# Fitting a minibinder to a beetle globin

A tyrosine, offering both an aromatic ring and a hydrogen-bonding hydroxyl, stood out in the largely helical binding site of the target, a globin domain-containing protein from Tenebrionidae.

Target sequence: MGVLYSTYYYYTTRTDDPDPTTTLTSREVYLVQSSWAPMKRDLTANGVKLLLFLFEKFPEEQQHFPFRDIPFEELGASKKFHAHCSNVMYSVDSIIDSLGDAELLVNILQKIGRNHHRNYVKPISFWHVKETMLELFSTYMSQETIAAWDKSLQVAFGVVGAELDKKH

Starting minibinder, 66 residues: MLTQEEKVKKFLKLAQKNNPEFVKALKADDDDEDLEDLFDEEMMRSFLDIQGIENDNFDDFIASLD

Folding the sequences together gives this model.
Amino acid sequence: MGVLYSTYYYYTTRTDDPDPTTTLTSREVYLVQSSWAPMKRDLTANGVKLLLFLFEKFPEEQQHFPFRDIPFEELGASKKFHAHCSNVMYSVDSIIDSLGDAELLVNILQKIGRNHHRNYVKPISFWHVKETMLELFSTYMSQETIAAWDKSLQVAFGVVGAELDKKH
Amino acid sequence: MLTQEEKVKKFLKLAQKNNPEFVKALKADDDDEDLEDLFDEEMMRSFLDIQGIENDNFDDFIASLD
């Protein structure tokens, strides 16, 4: 009885207004963070899957990385590639962990954008990452969770893209 | 002026602190491969770039590390 009453009260009295800066609701942040949590058990292995799929779909993206000269079919055996995959996933993990703190989130994303601007990376590269992530997630996440990811990555990579478009 | 070996050692200390799994992946299988041979400046800067760590002057940044 207490559990059922608390659950009913919780659903009928919560407000879930979008954050004024990110436009994300608390439910959207929850869906993204809760579905991300299993990937933290082996961020490196999941990063390898992500980057290999990214390069399969968009071979041109490998040119932005220090391992551009390693043939695609040899990346899986490369310690440099595996280490780099862990680095990418720790950065993504930082972004996902920060979704509920708009000020921190924007600060992280702007720093990433400034650094990639120096390397002449274009916003399209981040949209390719978003597409790759959503396609991977669509194989096992619910439609509602995918919609939350789509919105979250649109916001995050929009901030990065705006930074990349600044004149320097 | 730091040697390449000294730069790599300072970098790996930072990487261990920021992302221990990065260093663990490099040391996989306990082989005797020299880690300094795995890195050039581009690899080290790529780590910093992805983490959002400012490094516009890489030599100055590395020299500033403990």
């Amino acid at each position: 009885m207490g559990v059922l009453y608390s659950t009913y009260y919780y659903y009928t009295t919560r407000t879930d207004d979008p954050d004024p800066t990110t436009t994300l609701t608390s439910r959207e942040v929850y869906l993204v963070q809760s579905s991300w949590a299993p990937m933290k058990r082996d961020l490196t292995a999941n990063g390898v899957k992500l980057l290999l799929f990214l390069f399969e779909k968009f071979p041109e993206e490998q040119q932005h990385f220090p391992f551009r000269d390693i043939p695609f079919e040899e990346l899986g055996a490369s310690k440099k590639f595996h280490a780099h995959c862990s680095n990418v996933m720790y950065s993504v993990d930082s972004i996902i962990d920060s979704l509920g703190d708009a000020e921190l989130l924007v600060n992280i994303l702007q720093k990433i954008g400034r650094n990639h601007h120096r390397n002449y990376v274009k916003p399209i590269s981040f949209w390719h990452v978003k597409e790759t992530m959503l396609e991977l997630f669509s194989t096992y996440m619910s439609q509602e969770t995918i919609a939350a990811w789509d919105k979250s990555l649109q916001v995050a990579f929009g901030v990065v893209g705006a930074e990349l478009d600044k004149k320097h | 002026m730091l040697t390449q070996e000294e730069k790599v050692k300072k970098f790996l200390k930072l990487a261990q602190k920021n992302n221990p799994e990065f260093v663990k992946a490099l040391k996989a299988d306990d082989d005797d491969e020299d880690l300094e041979d795995l890195f050039d400046e581009e690899m080290m800067r790529s780590f910093l770039d992805i983490q959002g760590i400012e490094n516009d002057n890489f030599d100055d940044f590395i020299a500033s590390l403990d």

Every structure and binding outcome described here was predicted by computation, and none was measured.

That tyrosine was target Y90. The binder's helix 2 lay nearby, against target H82, A83, S86 and N87, while its helix 3 reached from the target loop carrying P66 and R68 across to N115, R118 and N119. Each mutant was made from and compared with the working design, meaning the best so far, and only improvements were carried forward.

## 1. N to K at position 18

The N to K change was predicted to be neutral for binding. In binder helix 1, asparagine and lysine alike only grazed target Y90, so the added charge had no evident partner.

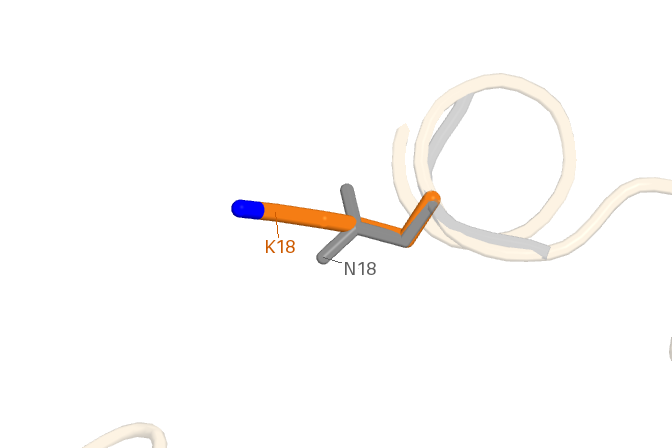
N to K at position 18, with the old side chain gray and the new one orange; target residues, blue in other close-ups, were too distant to draw. Each close-up shows one of several predicted models, with close polar atoms joined by dashes; the text goes by what most predictions agree on, which may be fewer bonds.

## 2. E to L at position 21

With leucine in place, modelled engagement of the target was far worse. The glutamate in binder helix 2 had only brushed target T44 and S86. The mutant could not be placed reliably on the target, leaving the loss unexplained by contacts.

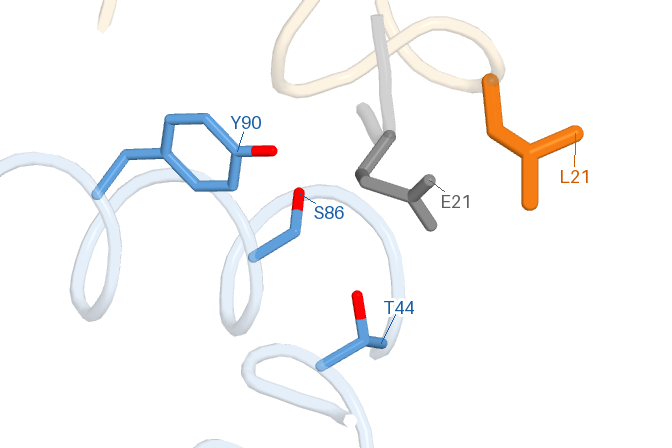
E to L at position 21, laid onto the earlier design's pose, with target T44, S86 and Y90.

## 3. E to D at position 21

This change was worth a look, because it improved predicted binding. Where glutamate had made only glancing contact, aspartate hydrogen-bonded to target Y90 and packed against it, and binder P20 also settled against Y90. The shorter side chain probably held its carboxylate at a better distance from the tyrosine. D21 entered the working design.

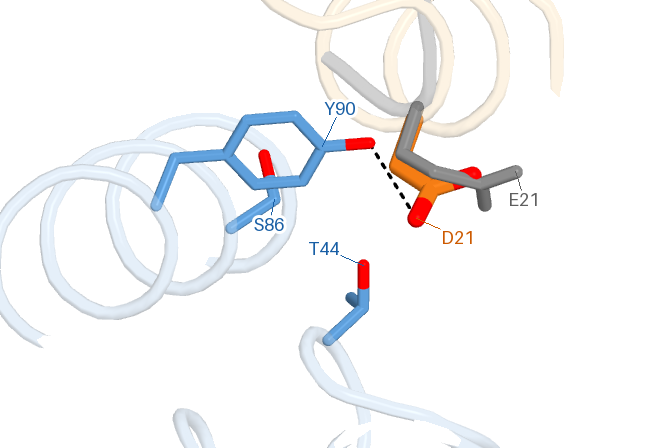
E to D at position 21, with target T44, S86 and Y90.

## 4. N to K at position 18, alongside D21

On the new background, the N to K change was again neutral for computed binding. Either residue merely skimmed target Y90. Binder L48 gained a backbone hydrogen bond to target N115, without apparent benefit.

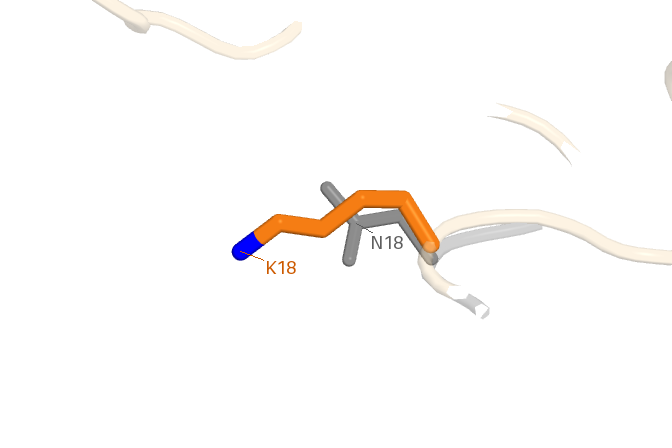
N to K at position 18, with no target residue near enough to draw.

## 5. S to I at position 46

With isoleucine in helix 3, the binder was predicted to engage the target less well than the working design did. Serine had rested against target P66, and isoleucine reached F65 as well. Elsewhere, binder L38 gained contact with target K79, but binder N19 and F22 lost hydrogen bonds to target S86, and binder P20 left target Y90. The branched side chain may have nudged the binder out of position.

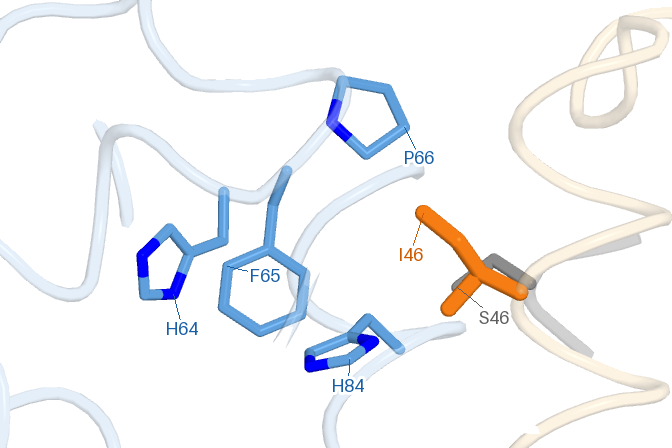
S to I at position 46, with target H64, F65, P66 and H84.

## 6. F to Y at position 22

This change deserved attention, because it strengthened modelled binding. In helix 2, both residues packed against target A83 and N87 and made a backbone hydrogen bond to target S86. The added hydroxyl may have suited these partly polar surroundings, but the unchanged contacts did not explain the gain. Y22 joined D21 in the working design.

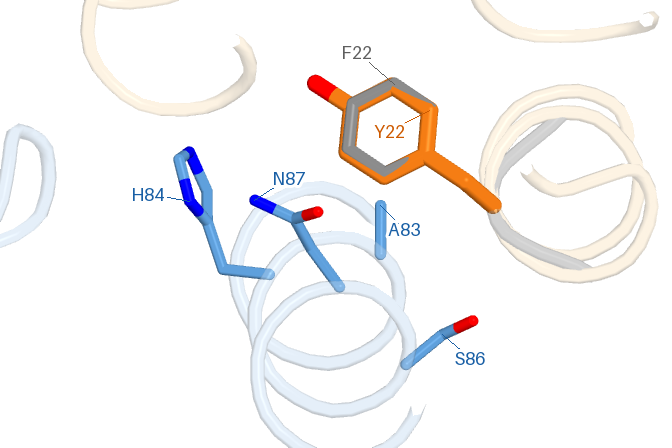
F to Y at position 22, with target A83, H84, S86 and N87.

## 7. I to F at position 53

The I to F change left predicted binding about the same. This loop residue held target N115 through its backbone before and after, which may be why the side chain mattered little. Binder Q51 gained packing against target N87, while binder N19 lost a hydrogen bond to target S86.

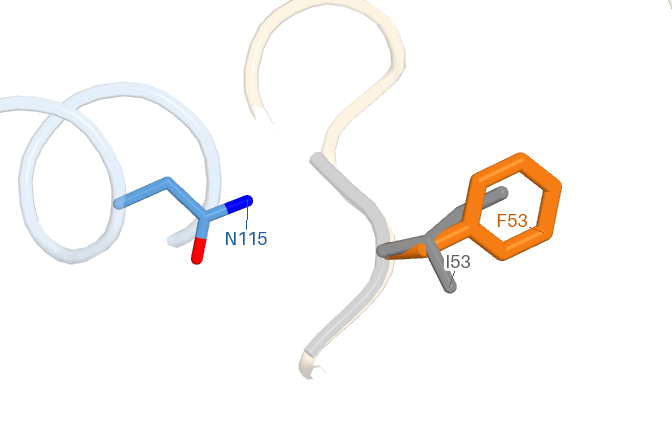
I to F at position 53, with target N115.

## 8. G to I at position 52

With isoleucine here, computed engagement was far worse. Glycine had scarcely met target K111, I112 and N115, whereas isoleucine pressed against the first two. Binder N19 gained a hydrogen bond to target N87, and binder E54 a salt bridge to target R114, but binder I53 lost its backbone bond to target N115. Glycine allows backbone angles that other residues resist, so the replacement may have strained this loop.

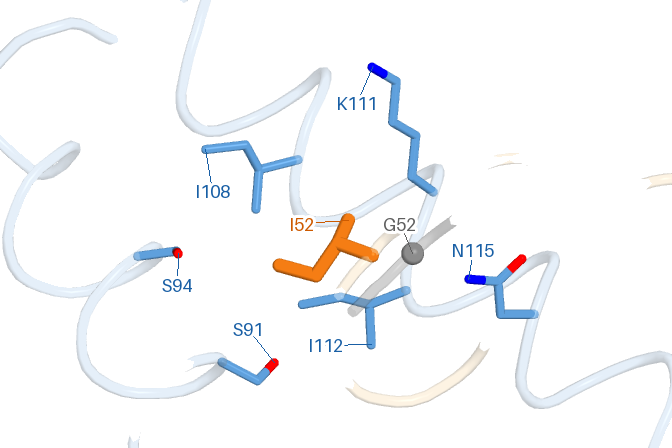
G to I at position 52, with target S91, S94, I108, K111, I112 and N115.

## 9. G to T at position 52

This change was worth a look, because it impaired predicted binding, though less than isoleucine had. Unlike glycine, threonine packed against target K111 and I112. Binder E54 again paired with target R114, while binder Q51 traded its bond to the backbone of target N87 for packing. Both replacements added contacts yet fared worse, suggesting that the loop needed glycine's small size or flexibility.

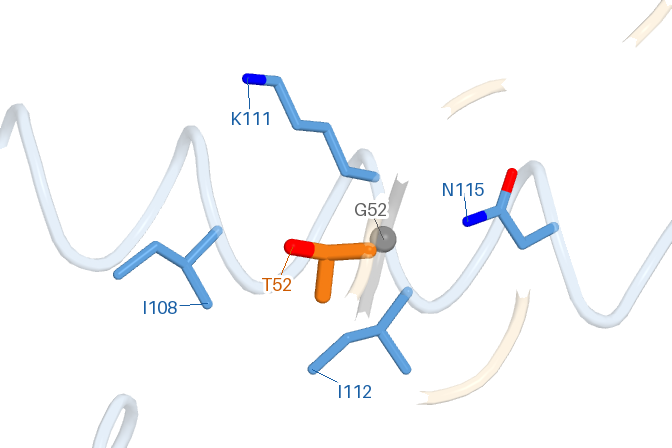
G to T at position 52, with target I108, K111, I112 and N115.

## 10. F to Y at position 47

The F to Y change was neutral for modelled binding. Both versions of this helix 3 residue lay against target N87 and made a backbone hydrogen bond to it. The hydroxyl found no new target partner.

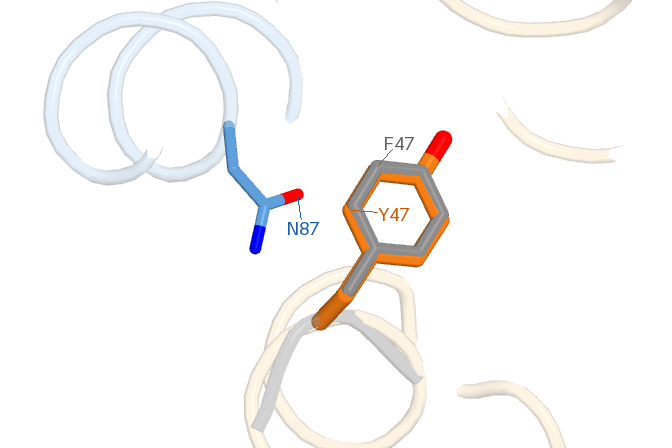
F to Y at position 47, with target N87.

## 11. N to H at position 19

With histidine in place, the target was expected to be engaged far more poorly. From a binder loop, asparagine had hydrogen-bonded to both the backbone and side chain of target S86 while leaning on Y90. No dependable bound arrangement emerged for the mutant, perhaps because the bulkier ring could not reproduce that fit.

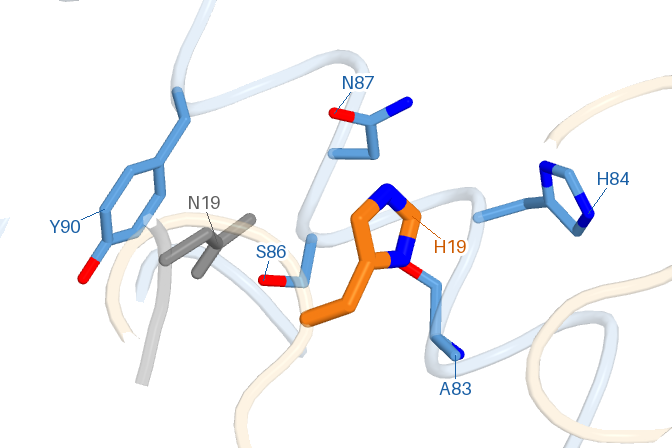
N to H at position 19, laid onto the earlier design's pose, with target A83, H84, S86, N87 and Y90.

## 12. N to E at position 55

This change deserved attention, because it hardly moved predicted binding. The loop residue's hydrogen bond to target R118 became a salt bridge, and binder E54 gained packing against target K111 and a salt bridge to R114. Charges must shed water to pair, which may have cancelled the benefit.

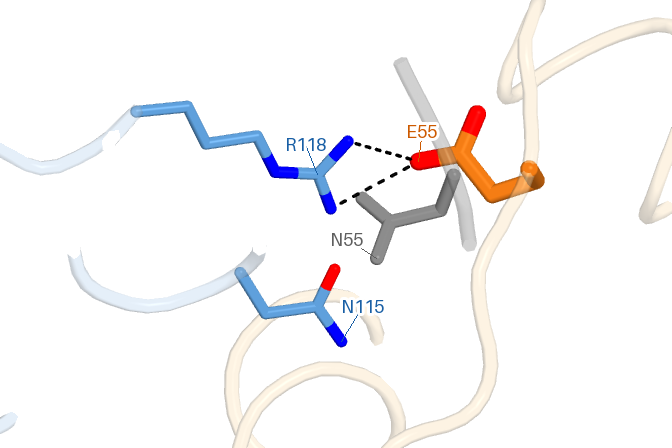
N to E at position 55, with target N115 and R118.

## 13. N to S at position 19

The N to S change hurt computed binding. Serine kept none of asparagine's steady contacts with target S86 and Y90, and binder D21 lost its hydrogen bond to Y90 too. Although polar, serine was probably too short to reach.

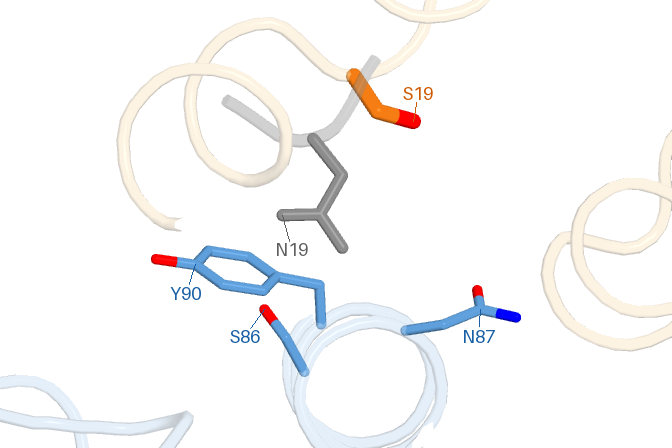
N to S at position 19, with target S86, N87 and Y90.

## 14. N to D at position 19

With aspartate here, predicted engagement fell below that of the working design. Aspartate packed against target S86 and Y90 and still bonded to the S86 side chain, but its backbone partner switched from S86 to N87. Binder D49 and Q51 lost backbone-mediated bonds to target N115 and N87, respectively. Asparagine's amide can donate a hydrogen bond whereas a carboxylate cannot, which plausibly made the difference.

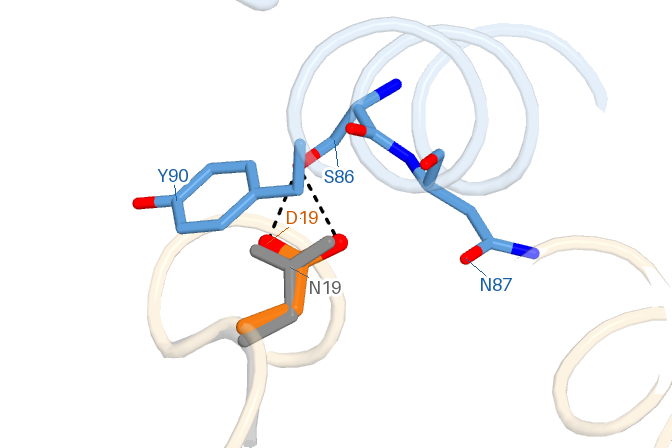
N to D at position 19, with target S86, N87 and Y90.

## 15. F to L at position 39

This change merited a look, because it improved modelled binding. Neither residue made lasting contact with the target, so the interface offered no explanation. Leucine may have helped the binder's own loop settle. L39 joined D21 and Y22 in the working design.

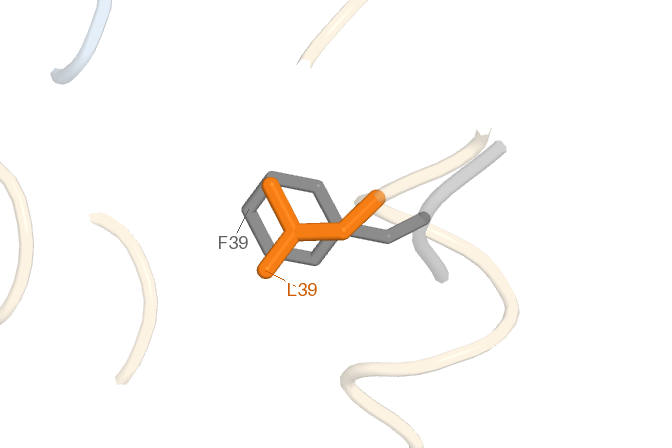
F to L at position 39, with no target residue near enough to draw.

## 16. L to K at position 38

The L to K change was predicted to weaken binding. Both loop residues lay against target K80, and binder A28 gained contact with target K79. Placing a positive charge near those two lysines probably introduced repulsion.

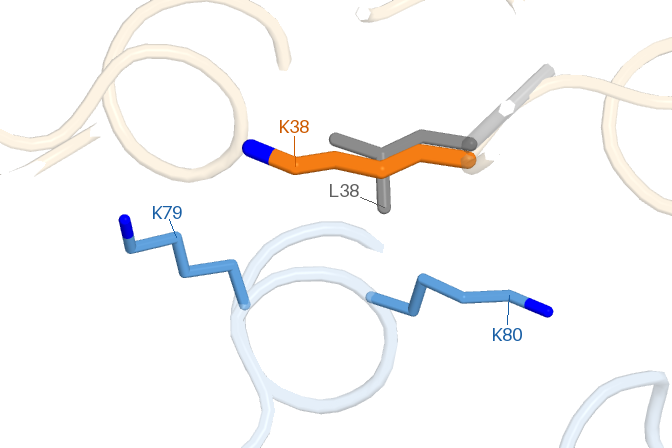
L to K at position 38, with target K79 and K80.

## 17. S to H at position 46

With histidine in place, modelled engagement was worse. Serine had touched only target P66, whereas histidine also met F65 and H84, and binder R45 came to rest against target R118, a like charge. As with isoleucine, extra bulk seemed to disturb the fit.

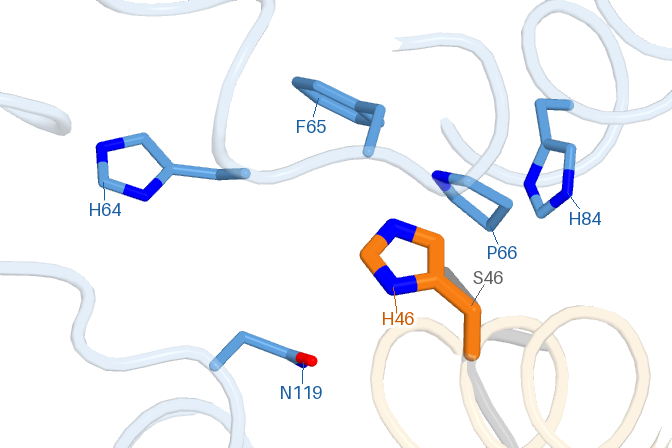
S to H at position 46, with target H64, F65, P66, H84 and N119.

## The best design and what this target wanted

The best design combined E to D at position 21, F to Y at position 22 and F to L at position 39. It was predicted to bind far better than the start, with a confidently modelled interface.

Final sequence: MLTQEEKVKKFLKLAQKNNPDYVKALKADDDDEDLEDLLDEEMMRSFLDIQGIENDNFDDFIASLD

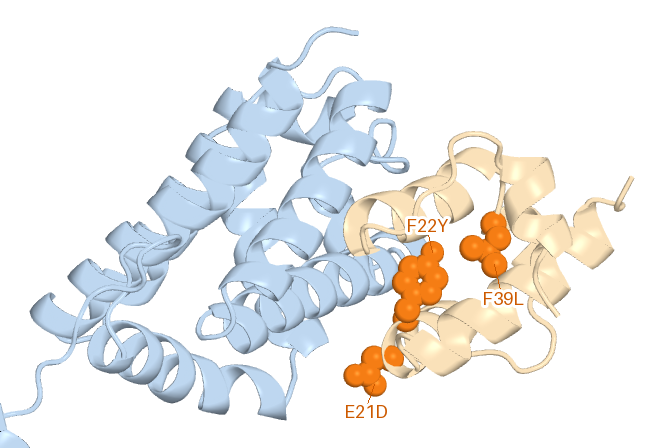
The whole final complex, with the target pale blue, the binder pale orange and the side chains that differed from the start as orange spheres.

Around target S86 and Y90, the predictions favored precisely sized polar side chains: asparagine at binder position 19 and aspartate at 21. They preferred tyrosine at binder position 22, against target A83 and N87, and leucine at both 38 and 39. Small residues did best at binder positions 46 (serine) and 52 (glycine), while 18, 47, 53 and 55 tolerated the changes tried.

The modelled interface also set binder I50 against target H84, N87 and V88. Acidic binder residues met the target's positive charges: E33 with K79, E42 with R68, E54 with R114, and D49 and D56 with R118. None of these binder positions was varied, so their individual importance remained untested.

The predictions argued against replacing binder N19, putting leucine at 21, placing lysine at 38, or adding bulk at 46 or 52, even where the larger side chain touched more of the target.